# A Minibinder for Pcc1, Swap by Swap

A phenylalanine on one of its helices was the landmark of this site on Pcc1, a transcription factor from Saccharomycetales yeasts. Beside it ran a mostly greasy helical surface, bordered by a short proline-aspartate-proline loop.

The target sequence: MSLDYKLELRVPFETARQAEIAYNSLIPDPVLKGNEININYSVDNNELVANFAGVSDKMIRVAISNTIDNIKVIIETMDAFDGKKDQTWSVEAKE

The starting 89-residue binder: SNKYDKYIEKMKKMLRKMLSEEEMEAAEELLAEMRELLEQYADEGVAKEEVVAKFQEKLNEFRQKFKDSKNGQKGALPMNVLFQMLLNQ

A model of the two together, with the target as the first chain:
Amino acid sequence: MSLDYKLELRVPFETARQAEIAYNSLIPDPVLKGNEININYSVDNNELVANFAGVSDKMIRVAISNTIDNIKVIIETMDAFDGKKDQTWSVEAKE
Amino acid sequence: SNKYDKYIEKMKKMLRKMLSEEEMEAAEELLAEMRELLEQYADEGVAKEEVVAKFQEKLNEFRQKFKDSKNGQKGALPMNVLFQMLLNQ
Repeated sequence: MSLDYKLELRVPFETARQAEIAYNSLIPDPVLKGNEININYSVDNNELVANFAGVSDKMIRVAISNTIDNIKVIIETMDAFDGKKDQTWSVEAKE
Repeated sequence: SNKYDKYIEKMKKMLRKMLSEEEMEAAEELLAEMRELLEQYADEGVAKEEVVAKFQEKLNEFRQKFKDSKNGQKGALPMNVLFQMLLNQ
């Protein structure tokens, strides 16, 4: 069986820089099976692009679910450390 | 005090809500290494690629140490995100 099941996921960020940070945060975690699932991440301006290829519909669904969970964590982290909110956070922080 | 301290303390506060004592101890060590690496890049002119490679090595050690822990695995990603955000300031 070949990698016949395909899907592309596109996630827009506020800026190209945010998309690059998301990309760089994901690529060092090589969850490769090689012959059952292939995930290729890329950046297209402000979009993180994930291209999935898998041997089955189930394999694709599992991989997508994992990637979506990771993207949620990335977005939550970026939001928590957003420079726009940094002034309020810095004033309230005790040193 | 270090210009990264406020971000690292906030990250520690977030991680304490999800990590065990053992995991948190290791995470604090990783965050200390993050601070040193960011200083090397920003203040000493060490190449970005070298700093990234060293941090990724330490992050992978954390992931391997806690490979059987869902929360440990989930904690590794926000630390990597913070590193990437601060690396590009």

All interfaces here were computer models, and all effects on binding were predicted from them, never measured.

At the start, the binder's first helix gathered around that landmark, the target's Phe81. Its third helix met the target's Pro28 and Asp29, and its fourth lay along the surface from Ile21 to Phe81. Each step made two swaps in the working design, the best so far, so their effects came mixed.

## Gln56His and Met85Phe

The first step, Gln56His with Met85Phe, was predicted to weaken binding. Histidine rested on the target's Pro28 as glutamine had. The binder's Met85, however, had touched the target's Ile21, Met78 and Phe81, and the new ring kept only Phe81. Backbone hydrogen bonds appeared at the target's Arg17 and Pro28, but perhaps could not repay the lost packing.

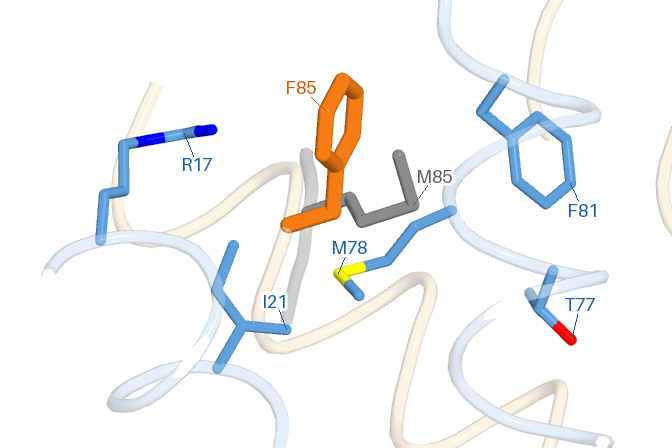
Met85Phe near the target's Ile21, Met78 and Phe81, with the old side chain gray, the new one orange and target residues blue. These views use one predicted model apiece and draw its polar contacts as dashes; only those that persist from model to model count as bonds in the text.

## Lys10Met and Leu77Thr

Lys10Met with Leu77Thr scored far below the working design. Methionine kept the target's Phe81 but lost lysine's hydrogen bond to the Ala80 backbone and its packing on Ala80 and Trp89. The smaller threonine held the target's Val73 and Ile74 while giving up Ser25 and Asn70. The binder's Met14 also left Ala80 and Phe81, so the damage may have come from either patch.

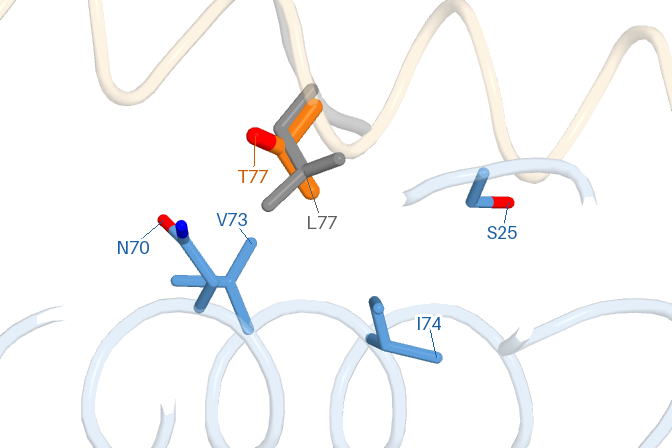
Leu77Thr beside the target's Ser25, Asn70, Val73 and Ile74.

## Arg63Gln and Leu82Phe

With Arg63Gln and Leu82Phe, predicted binding was sharply reduced. Arginine had lain against the target's acidic Asp29, and the shorter, neutral glutamine found no lasting partner. Phenylalanine met the target's Phe81 as leucine had, but the binder's Met14 shifted from Ala80 and Phe81 to Glu76, possibly crowded by the ring.

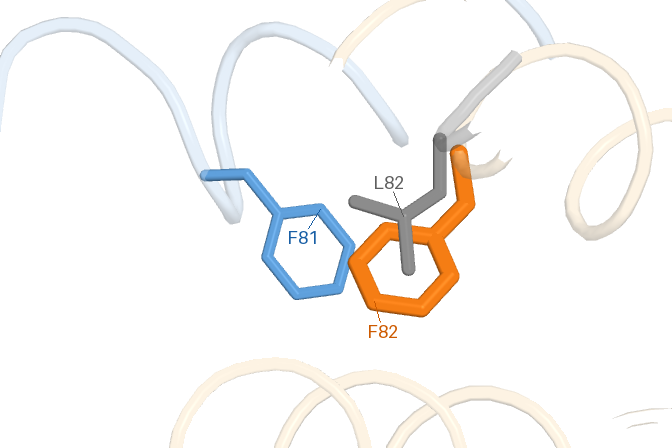
Leu82Phe with the target's Phe81.

## Arg63Trp and Val81Ile

Arg63Trp and Val81Ile were together predicted to be very damaging. Tryptophan, lacking arginine's charge, only grazed the target's Asp29 and Pro30. Isoleucine added the target's Val73 to valine's partners, Ile74 and Thr77, while the binder's Met14 lost Ala80. The extra bulk may have disturbed a close fit.

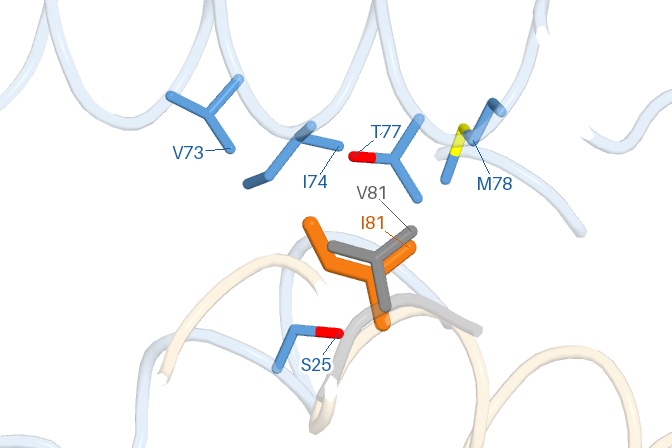
Val81Ile near the target's Val73, Ile74 and Thr77.

## Val81Leu and Met85Leu

Val81Leu with Met85Leu was predicted to weaken binding greatly. Leucine 81 reached beyond the target's Ile74 and Thr77 to Ile21, Ser25 and Met78, whereas leucine 85 kept only Ile21, dropping Met78 and Phe81. The binder's Met14 again left the target's Ala80. Touching more residues from one position did not ensure a better fit overall.

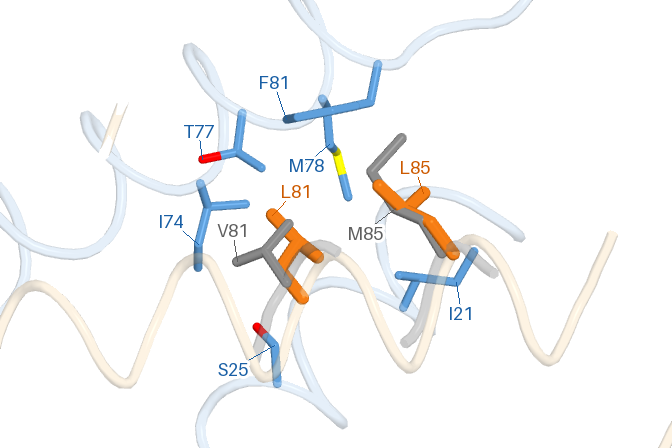
Val81Leu and Met85Leu among the target's Ile21, Ile74, Thr77, Met78 and Phe81.

## Tyr7Phe and Met11Phe

The pair Tyr7Phe and Met11Phe scored far below the working design, which was still the starting sequence. Both original residues had packed on the target's Phe81. The new ring at 11 stayed there, but the one at 7 hardly reached it. The binder's Leu82 lost Phe81 and its Met14 lost the target's Ala80, suggesting that a rigid ring fitted this cluster less well than flexible methionine, or that tyrosine's hydroxyl mattered.

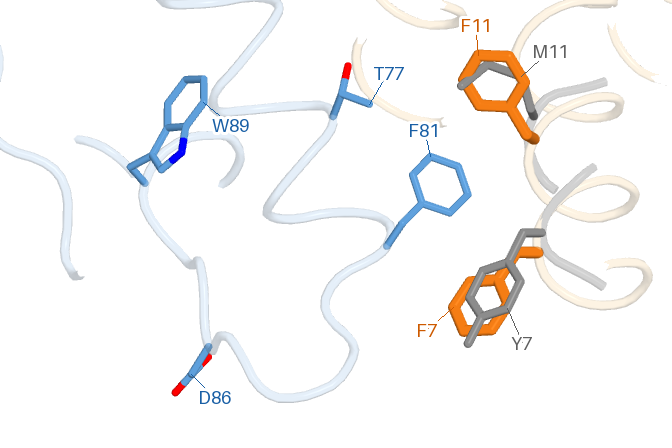
Tyr7Phe and Met11Phe near the target's Phe81 and Trp89.

## Lys58Gly and Pro78Met

Lys58Gly with Pro78Met was predicted to strengthen binding, and this became the working design. Position 58 had no stable target contact before or after. Methionine only brushed the target's Val73 and Thr77, where proline had packed on Val73, and the binder's Lys74 now settled on Val73. These contacts hardly explained the gain, though removing a proline may have eased the fourth helix.

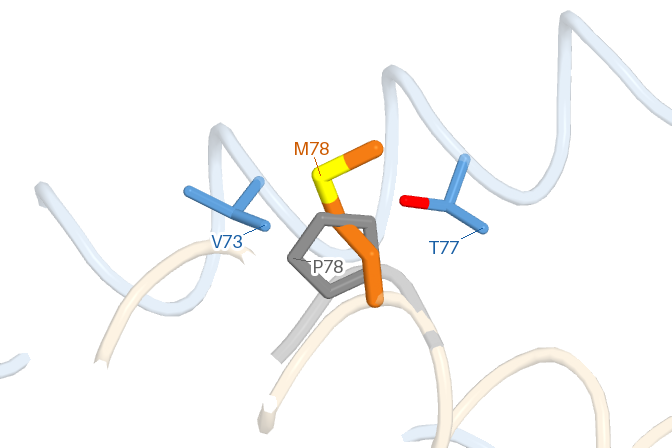
Pro78Met beside the target's Val73 and Thr77.

## Lys74Arg and Leu77Phe

Lys74Arg and Leu77Phe were predicted to be very harmful. Arginine kept lysine's contact with the target's Val73 and added a salt bridge to Glu76. Phenylalanine added the target's Ser25 and Leu26 to leucine's Asn70, Val73 and Ile74, and the binder's Arg63 formed a salt bridge with Asp29. The contacts alone could not account for the drop, though the ring may have been too large.

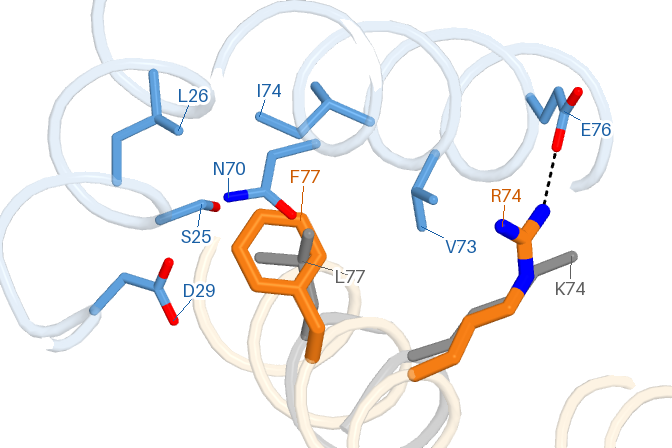
Lys74Arg and Leu77Phe near the target's Leu26, Asn70, Val73, Ile74 and Glu76.

## Gln56Asn and Asn80Ser

With Gln56Asn and Asn80Ser, predicted binding was improved, and both swaps joined the working design. Asparagine 56 stayed on the target's Pro28. Serine kept the old hydrogen bond to the backbone of the target's Ser25 and now packed against that residue too. The binder's Asn60 gained a hydrogen bond to the Pro28 backbone, while its Asn88 lost one to Arg17. Shorter polar side chains plausibly let the binder sit closer.

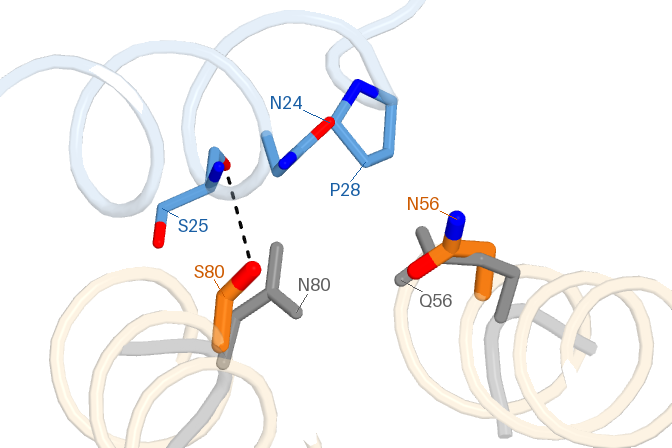
Gln56Asn and Asn80Ser with the target's Asn24, Ser25 and Pro28.

## Leu59Lys and Leu82Ala

Leu59Lys with Leu82Ala scored below the new working design. Leucine 59 had only skimmed the target's Pro28, and lysine hydrogen-bonded to the Ser25 backbone instead. Alanine still touched the target's Phe81, but offered less greasy surface. Although the binder's Arg63 gained a salt bridge to Asp29, its Asn60 and Ser80 lost their bonds to the target's backbone, the latter perhaps displaced by lysine.

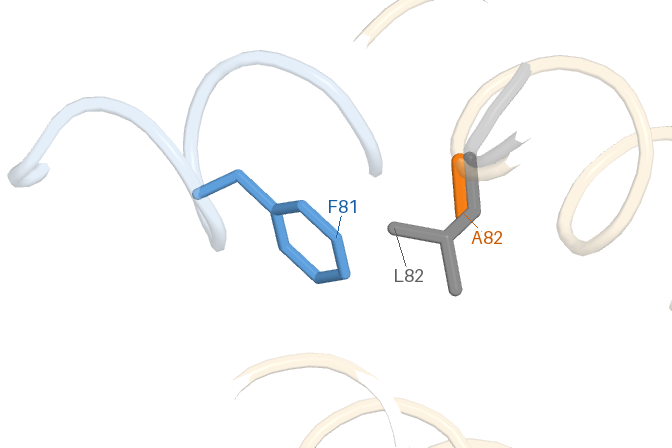
Leu82Ala with the target's Phe81.

## Gln84Asn and Met85Val

Gln84Asn and Met85Val were predicted to be tolerated, but offered no clear gain and were not kept. Asparagine held the target's Asn24 and traded Ile21 for a hydrogen bond to Ser25. Valine retained the target's Ile21 and a backbone bond to Arg17, exchanging Met78 and Phe81 for Asp82. The binder's Ser80 lost its hydrogen bond as Asn88 regained its own, so gains and losses may have balanced.

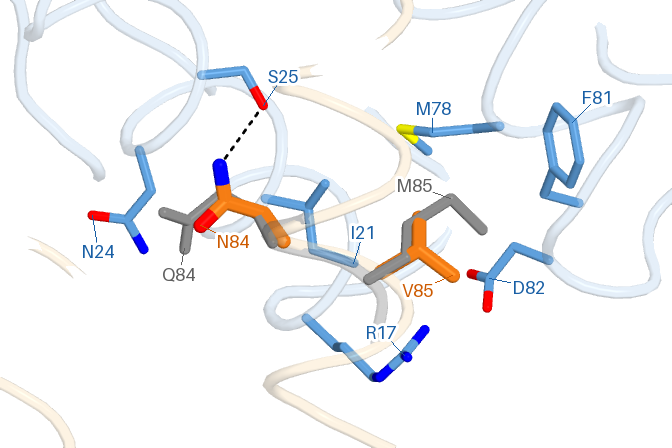
Gln84Asn and Met85Val near the target's Arg17, Ile21, Asn24, Ser25 and Asp82.

## Ser80Thr and Gln84His

Predicted binding was essentially unchanged by Ser80Thr and Gln84His, and the working design stood. Threonine packed on the target's Ser25 without serine's hydrogen bond, and histidine took over glutamine's contacts with Ile21 and Asn24. The binder's Asn60 and Arg63 lost their hold on the target's loop, perhaps offset by Leu59 reaching Pro28 and Asn88 bonding to Arg17.

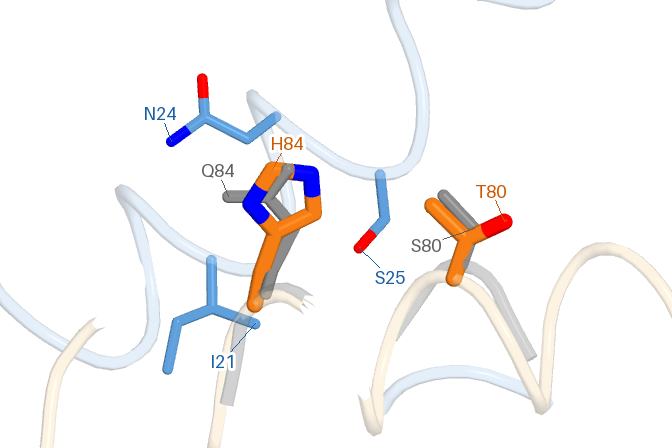
Ser80Thr and Gln84His beside the target's Ile21, Asn24 and Ser25.

## Leu77Met and Leu82Phe

Leu77Met with Leu82Phe was predicted to be damaging. Leucine 77 had spanned the target's Ser25, Asn70, Val73 and Ile74, but methionine kept only Asn70. Phenylalanine again met the target's Phe81. Despite new contacts along the fourth helix, the binder's Asn56, Asn60 and Arg63 all let go of the target's loop, as if the binder had shifted.

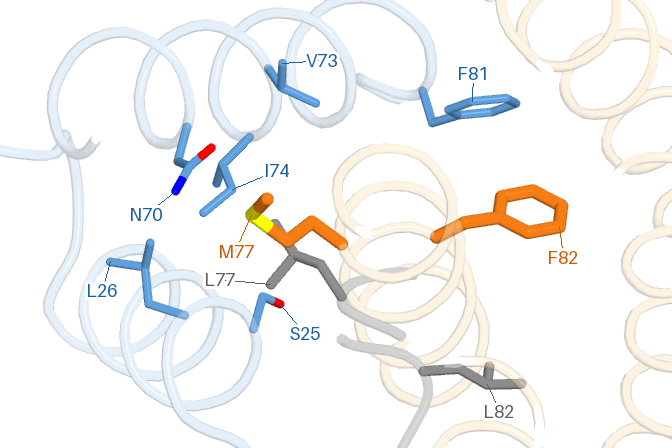
Leu77Met and Leu82Phe with the target's Asn70, Val73, Ile74 and Phe81.

## Leu77Phe and Asn88Gln

Leu77Phe, now paired with Asn88Gln, was predicted to weaken binding. The ring kept the target's Asn70 and Ile74 but traded Ser25 and Val73 for Leu26 and Asp29. The longer glutamine packed on the target's Arg17, which asparagine had scarcely reached. The binder's Ser80 lost its backbone bond to Ser25, again consistent with an oversized residue at 77.

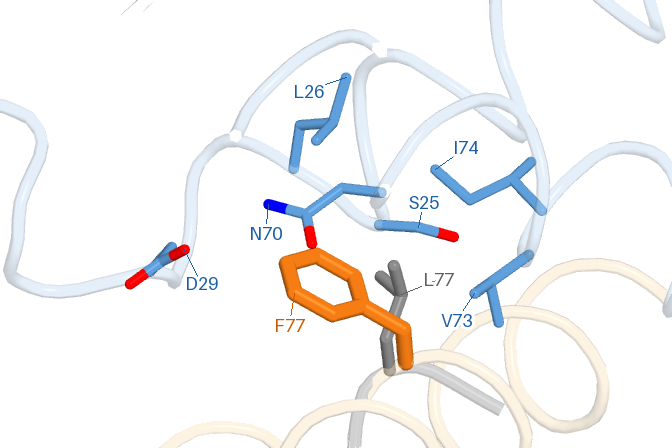
Leu77Phe near the target's Leu26, Asp29, Asn70 and Ile74.

## Leu77Ile and Gln89His

Leu77Ile with Gln89His scored below the working design. Isoleucine, which branches nearer the backbone than leucine, kept the target's Asn70, Val73 and Ile74 but missed Ser25, and the binder's Ser80 lost its bond there. Histidine gave up only glutamine's faint touch on the target's Arg17, so shape at 77 seemed the likelier cause.

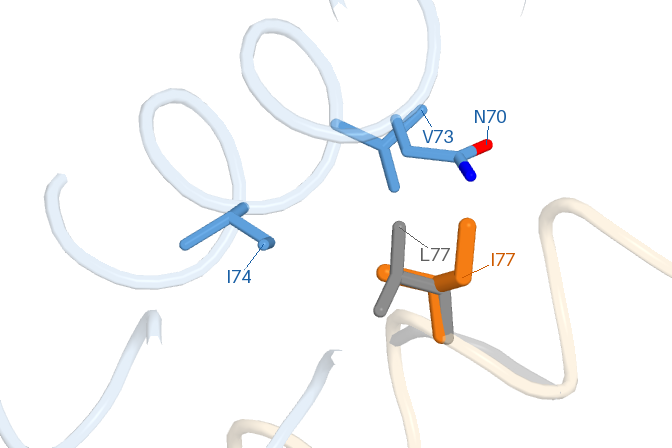
Leu77Ile by the target's Asn70, Val73 and Ile74, with the old binder overlaid on the new pose.

## Asn60Leu and Lys74Glu

Asn60Leu and Lys74Glu were predicted to be harmless, and the working design stayed as it was. Leucine replaced a hydrogen bond to the target's Pro28 backbone with packing on Pro30. Glutamate lay on the target's Val73 as lysine had, suggesting that this contact relied on the side chain's carbon stem more than its charge.

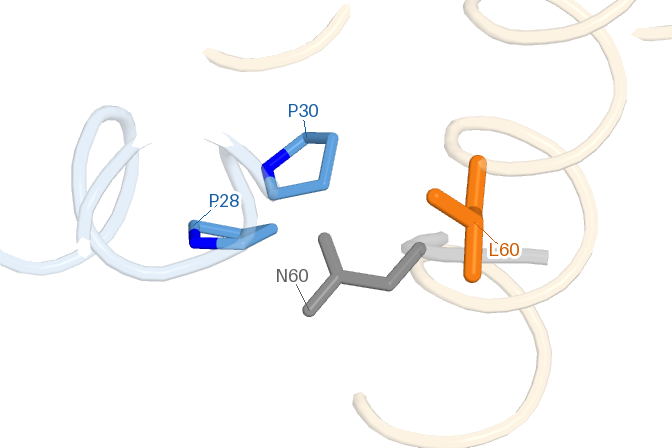
Asn60Leu beside the target's Pro28 and Pro30.

## Arg63Lys and Leu77Ser

With Arg63Lys and Leu77Ser, predicted binding was reduced. Lysine turned arginine's packing on the target's Asp29 into a salt bridge. Small, polar serine, however, left the target's Ser25 and Ile74 and only grazed Asn70 and Val73, probably leaving greasy surface uncovered. The binder's Asn60 and Ser80 also lost their bonds to the target's backbone.

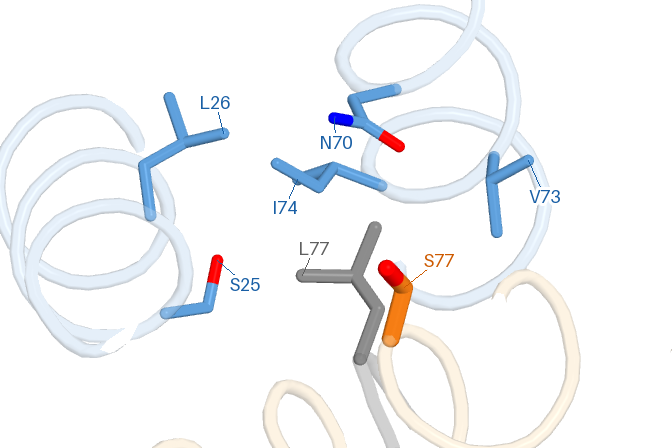
Arg63Lys's partner swap, Leu77Ser, near the target's Ser25, Asn70, Val73 and Ile74.

## What Pcc1 wanted from a binder

The best design carried Gln56Asn, Lys58Gly, Pro78Met and Asn80Ser. It scored far above the start, with a confidently modelled interface.

Its sequence: SNKYDKYIEKMKKMLRKMLSEEEMEAAEELLAEMRELLEQYADEGVAKEEVVAKFNEGLNEFRQKFKDSKNGQKGALMMSVLFQMLLNQ

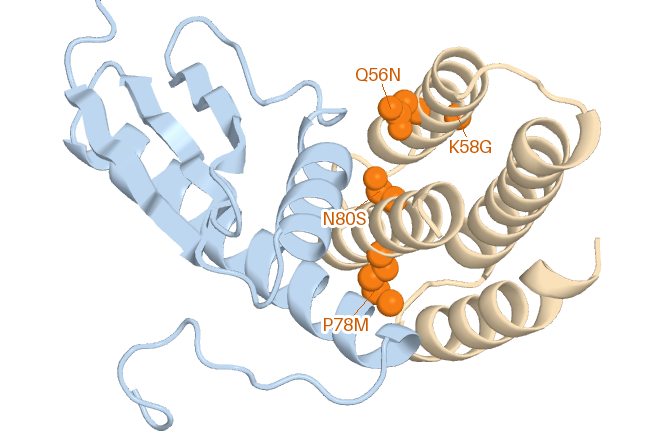
The final complex, with the target pale blue, the binder pale orange and the changed side chains as orange spheres.

Because swaps came in pairs, these lessons remained inferences. The predictions favored keeping the binder's Tyr7, Lys10, Met11, Met14 and Leu82 around the target's Phe81, with Lys10 bonded to the Ala80 backbone. On the fourth helix they favored medium-sized aliphatic residues: leucine at 77 against the target's Val73 and Ile74, valine at 81 against Ile74 and Thr77, and methionine at 85 against Ile21, although valine was tolerated there. Every step that replaced Leu77 scored lower.

Toward the target's Ser25 and the neighboring loop, the predictions favored short polar residues, serine at 80 and asparagine at 56, with Arg63 left facing Asp29. Glycine 58 and methionine 78 helped as a pair, for unclear reasons, while positions 60, 74 and 84 had some latitude. The things to avoid were new aromatic rings in the closely packed patches, extra bulk at the binder's 81, and trading established packing for a salt bridge.